Engineer: A loop methionine, in a site rich in acidic side chains, marks our target, a cupin domain-containing protein from Undibacterium. The binder is a nanobody, numbered sequentially along its chain.

The target sequence is: MAIPYLQSGQVCSVLPADVATDTLQSLALFKDPHLEVIRMVLPAGKTIPPHHVNGPITIHCLAGEVAVKSEQQTYSLDAGDLQYFAGGVEHQLEAMQASVLLVSIVLIPSSAS

The starting nanobody is: QVQLVESGGGLVQAGGSLRLSCAASGSLSNVKEMGWYRQAPGKQRELVAAIFSSGAINYADSVKGRFTISRDNAKNTVYLQMNSLKPGDTAVYYCNLYLRYGRLLFQYWGQGTQVTVSS

Predicted structure:
């Protein structure tokens, strides 16, 4: 069953206190023409292959620890840490333990708008 | 400096078993992950198994149920028990380790040990 997007003004808990990390699901919390916000839930050892997006992106670790590799450097994000990439910067991820990330993506139209 | 020394590779017939060891030495302050990768000729290096400092373990689908990774923290040594070996398991097996310093993670590799499974 698909979970509906947040509507303008609605509130959700990205990391509910009463839900175990291993039972949370990855999902887009909302997507509008300008912004997509995603909760990513990664079990230990899960990898996201090298990729990039056109617009700026933030990766906010809410629980666990995730290694993020970009431009020959690998950084570790603990809970509370936020990492920023400009549009087009390639990165890849590996969860060093069960982790929850909040990812925000600024959507830039491909026709230079 | 960090050194990884693999041992236990060799030639074995299909259906047989081997046990690989990898001893880590040097400046080991915060080991986040130890594991095994393998590379067959003409193929990309692939994960076989990893054990994380949390105790979590990840296996490649192709080895689940046949291979077991374990770690002796007192010796900073990781083992790979390989049972029910198949010719397709033939590869150079590399030990791998991640260390953390502050926000940085550094990856280290061993020299590799050859595993050859004959039919």

Analyst: Every structure and effect on binding here comes from computation, not experiment.

Engineer: How would binding shift if the binder took on S54->T/Y98->V/R100->V/L104->K?

Analyst: It would likely weaken greatly, so the starting design stays. The binder gives up R100, which forms salt bridges with target E65 and D78, and L104, which rests against target Y75. No reliable complex emerges, and the blame can't be divided among the replacements.

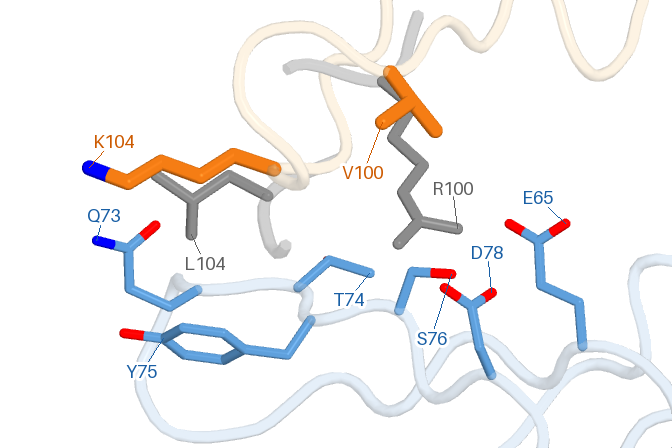
R100->V/L104->K laid onto the earlier pose near target E65, Y75 and D78, with old side chains gray, new ones orange and target residues blue. In every panel, a dashed line is a polar contact in that particular model; only those that persist from model to model count as bonds in the text.

Engineer: Does F52->Y/R103->K/Q107->E give better affinity than the starting design has?

Analyst: Yes, better predicted affinity, making it the best design so far. In CDR2, Y52 keeps a ring against target G45 and M96 and adds packing and a hydrogen bond with target E94. K103 preserves the salt bridges to target D78 and D81, while E107 only grazes target K69. The new hydroxyl plausibly helps, though it isn't tested alone.

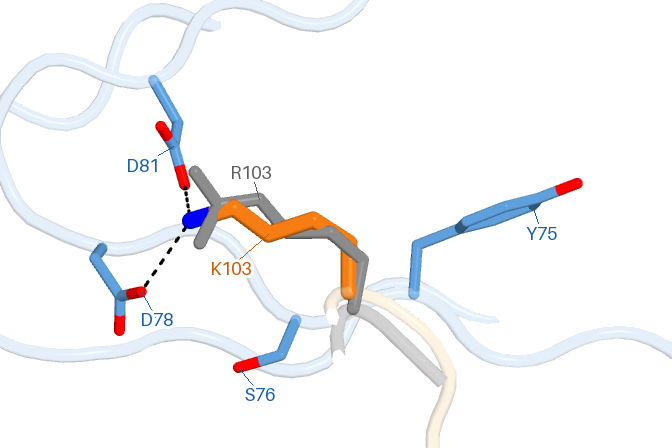
R103->K beside target Y75, S76, D78 and D81.

Engineer: If we swap in S54->T, does the binder hold on any differently?

Analyst: Not really; the predicted hold is about the same, so S54 stays. Serine skims target M96 and Q97, while threonine's extra methyl lets it settle against Q97, apparently to little effect.

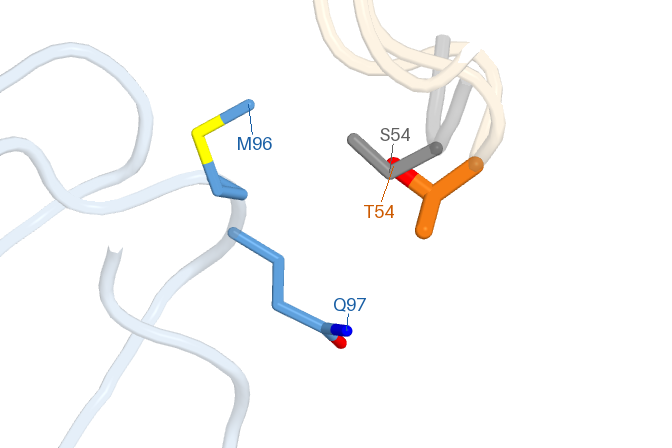
S54->T beside target M96 and Q97.

Engineer: What would Y52->W/S54->L/L105->S/E107->K do to binding?

Analyst: It would likely weaken it. Binder W52 loses the hydrogen bond to target E94, and N58 leaves target G45. In CDR3, S105 hydrogen-bonds to target S76 but lacks leucine's packing against A67, T74 and S76. These losses seem to outweigh the gains, including a salt bridge from K107 to target E94.

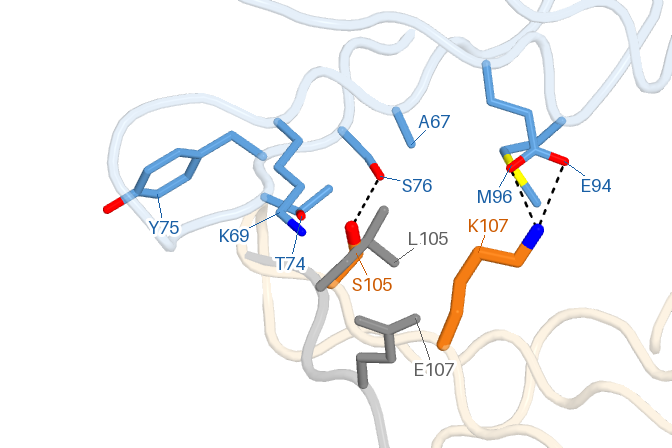
L105->S/E107->K near target A67, K69, T74, S76 and E94.

Engineer: Does Y52->R/N58->H/K103->D improve on the affinity of the best design so far?

Analyst: No, predicted affinity is far poorer, with no dependable binding geometry. D103 would put a negative charge beside target D78 and D81, probably turning attraction into repulsion. The hydrogen bonds from Y52 to target E94 and from N58 to the target's G45 backbone are also at risk.

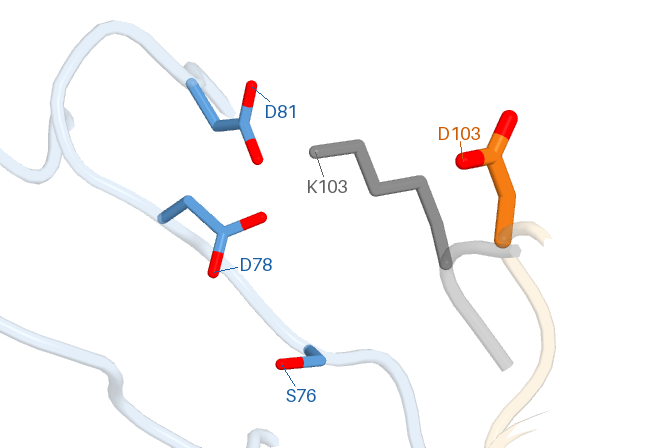
K103->D laid onto the earlier pose near target S76, D78 and D81.

Engineer: With Y52->P/Y98->R/R100->W/L104->M, does the hold change?

Analyst: Yes, the binder is predicted to lose much of its hold, and its placement is uncertain. Tryptophan can't reproduce R100's salt bridges, and the Y52 and Y98 rings that lay against target M96 are gone. Any of these could contribute.

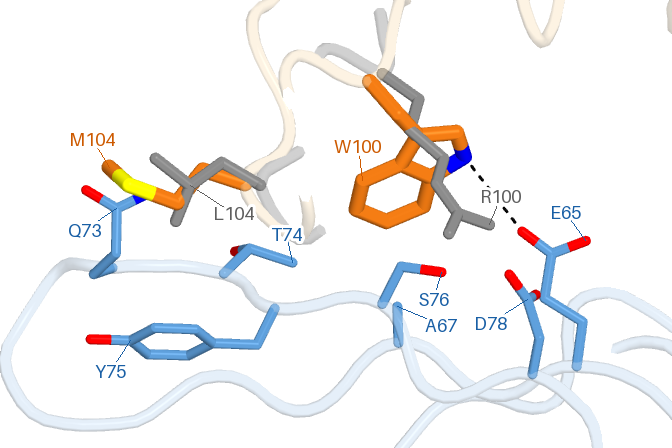
R100->W/L104->M near target E65, Y75, S76 and D78.

Engineer: How would binding respond to L105->P?

Analyst: It would likely weaken sharply, with no trustworthy complex. Binder L105 and K103 make backbone hydrogen bonds with T74 and S76 on a target strand. Proline lacks an amide hydrogen and constrains the backbone, so it probably disrupts that pairing as well as leucine's packing.

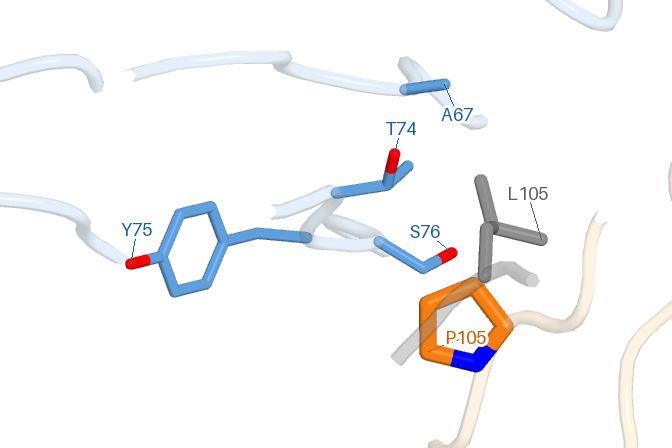
L105->P beside target A67, T74, Y75 and S76.

Engineer: Does R100->N give better affinity?

Analyst: No, poorer affinity is expected. Arginine bridges to target E65 and D78 and hydrogen-bonds to S76, whereas asparagine merely brushes S76. A shorter, neutral side chain seems unable to serve this acidic patch.

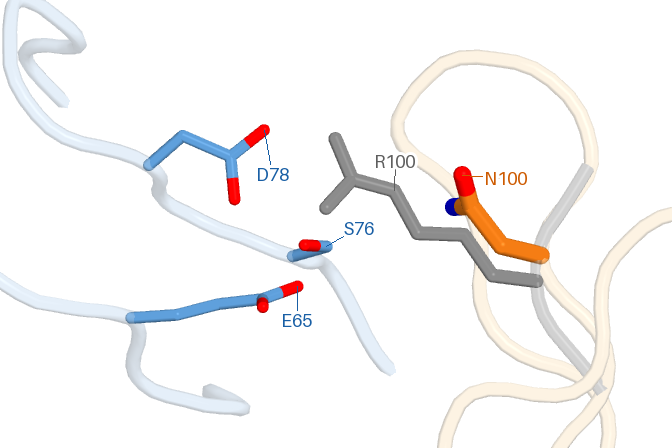
R100->N beside target E65, S76 and D78.

Engineer: If we swap in K32->E/K103->R/L104->M/L105->V, is the hold any different?

Analyst: Yes, the predicted hold is far weaker, and the candidate has no convincing placement. Binder K32 pairs with target E65, so reversing its charge is a likely culprit, though the leucine replacements may matter too. R103 is less suspect, since it makes the same contacts as lysine in the starting design.

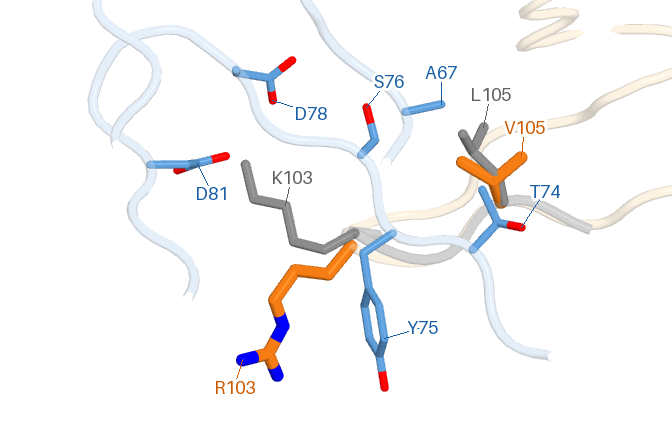
K103->R/L105->V laid onto the earlier pose near target A67, T74, D78 and D81.

Engineer: How would binding shift with E33->K?

Analyst: It would probably strengthen, and this becomes the best design so far. In CDR1, E33 sits near target E94, negative against negative. Lysine instead lies against E94 and forms a salt bridge, which likely explains the gain. Binder Y98 also gains a hydrogen bond to E94 and E107 pairs with target K69, although R100 loses its hydrogen bond to target S76.

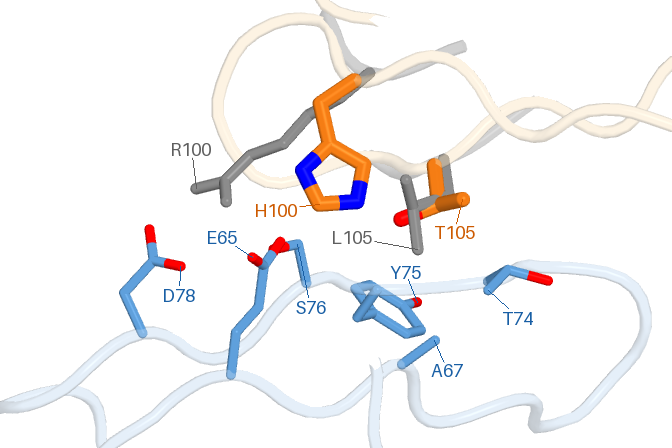
L105->T/R100->H, from a separate candidate, near target E65, T74, S76 and D78.

Engineer: Taking the design as it stands before E33->K, does S54->Q/R100->H/L105->T give better affinity?

Analyst: No, far poorer predicted affinity, without a reliable complex. Histidine is shorter than R100 and mostly neutral, so it probably can't bridge target E65 and D78. Threonine also offers the target strand less nonpolar surface than L105. The design with K33 is the one carried forward.

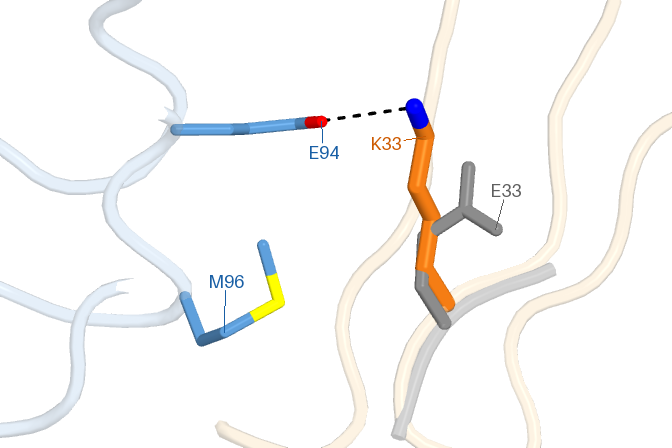
E33->K beside target E94 and M96.

Engineer: If we add K32->R/S53->A/S54->T/Y98->I, does the binder hold on differently?

Analyst: Yes, it's predicted to hold on better, making this the best design so far. R32 keeps the salt bridge to target E65, and A53 makes no lasting contact. T54 trades a hydrogen bond to the target's M96 backbone for packing against Q97, while I98 stays against M96 but gives up E94. Elsewhere, R100 regains its bond to target S76, L105 reaches target Y75, and E107 loses its salt bridge. These mixed changes don't single out a cause.

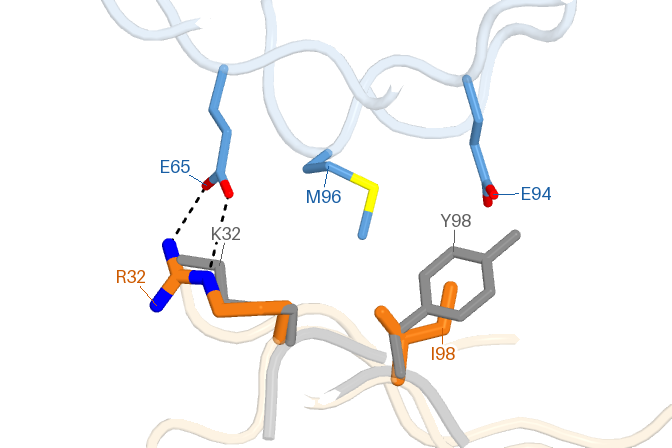
Y98->I/K32->R near target E65, E94 and M96.

Engineer: What would Y52->S do to binding?

Analyst: It would likely weaken it greatly. Tyrosine spans target G45, E94 and M96 and hydrogen-bonds to E94, while serine makes no stable contact. Binder K33, T54 and N58 lose contacts too, suggesting that the ring helps seat its neighbours.

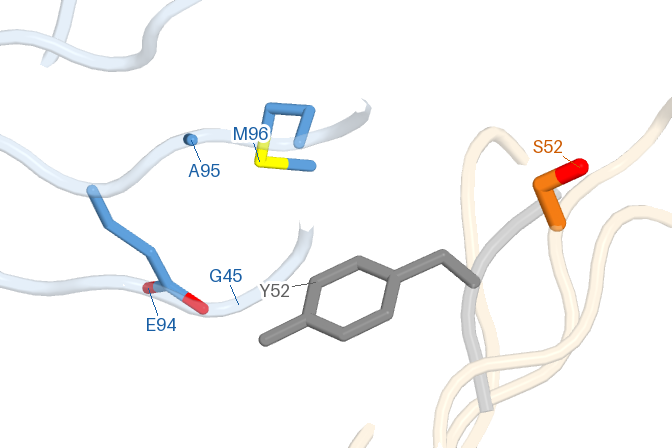
Y52->S beside target G45, E94, A95 and M96.

Engineer: Does R32->K/K33->L/Y52->F/T54->S beat the best design so far on affinity?

Analyst: No, computed affinity is far poorer. K32 still pairs with target E65, but L33 loses the salt bridge to target E94, F52 retains only target M96, and S54 leaves target Q97. Removing both the charge and the hydroxyl facing E94 plausibly hurts, even though binder Y37 gains a hydrogen bond there.

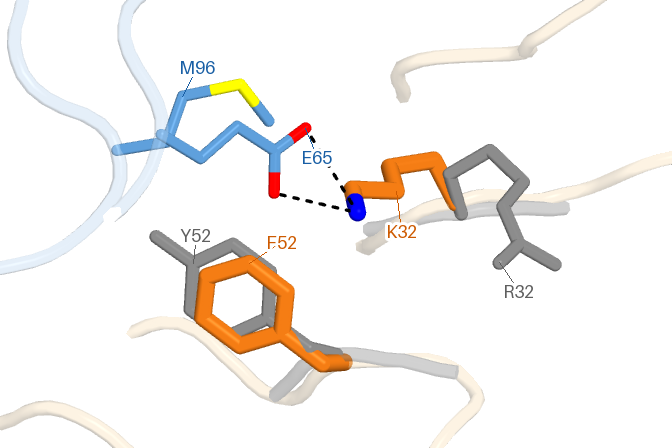
Y52->F/R32->K near target E65 and M96, with the old binder laid onto the new pose.

Engineer: With R32->G/K33->E/T54->V, does the grip change?

Analyst: Yes, the modelled grip is far weaker. The salt bridges to target E65 and E94 vanish, as does the packing against Q97. The binder shifts, pulling Y52 off target G45 and M96 and bringing E107 near the like charge of target E94. The CDR1 positive charges probably help hold it in position.

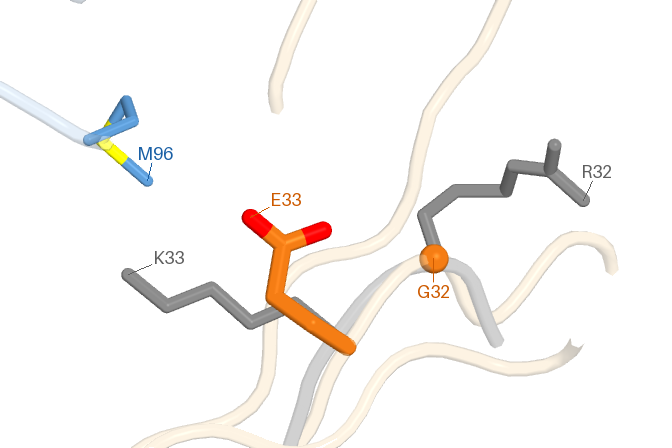
K33->E/R32->G near target M96, with the old binder laid onto the new pose.

Engineer: How would binding shift with R100->A?

Analyst: It would likely weaken, so R100 stays. Alanine keeps none of arginine's contacts with target E65, S76 and D78. As with asparagine, the missing reach and charge are the likely cause.

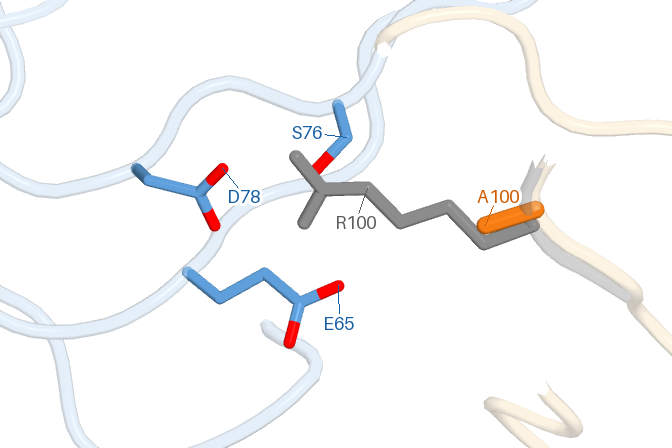
R100->A beside target E65, S76 and D78.

Engineer: Which design comes out best overall?

Analyst: The one carrying K32->R/E33->K/F52->Y/S53->A/S54->T/Y98->I/R103->K/Q107->E. It's predicted to bind far better than the start, with a confidently modelled interface.

Its sequence is: QVQLVESGGGLVQAGGSLRLSCAASGSLSNVRKMGWYRQAPGKQRELVAAIYATGAINYADSVKGRFTISRDNAKNTVYLQMNSLKPGDTAVYYCNLILRYGKLLFEYWGQGTQVTVSS

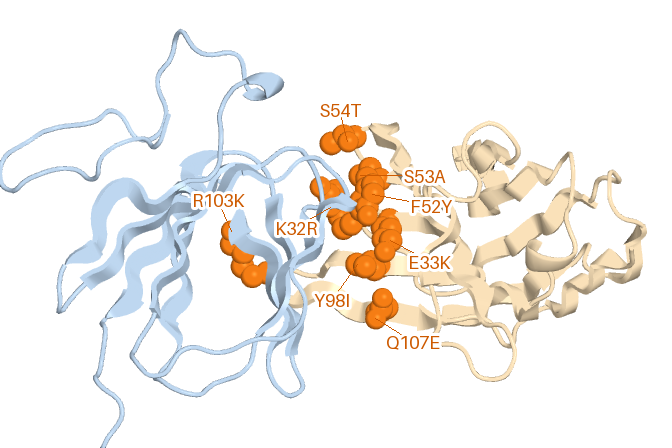
The whole final complex, with the target pale blue, the binder pale orange and side chains that differ from the start as orange spheres.

Engineer: What does this target want from a binder?

Analyst: The predictions favor long, positive side chains facing its acids: lysine or arginine at binder position 32 for target E65, K33 for target E94, R100 for target E65 and D78, and lysine or arginine at 103 for target D78 and D81. Around target G45, E94 and M96, they favor the binder's Y52 for its ring and hydroxyl, supported by N58 and a hydrophobic residue at 98. Along the target strand from T74 to S76, they favor binder leucines at 104 and 105 and a backbone free to pair.

They argue against proline at 105, shrinking 52 to serine, and short neutral residues at 100. Acidic residues facing the target's acids also fare poorly, shown directly at 33 and suggested by combined replacements at 32 and 103.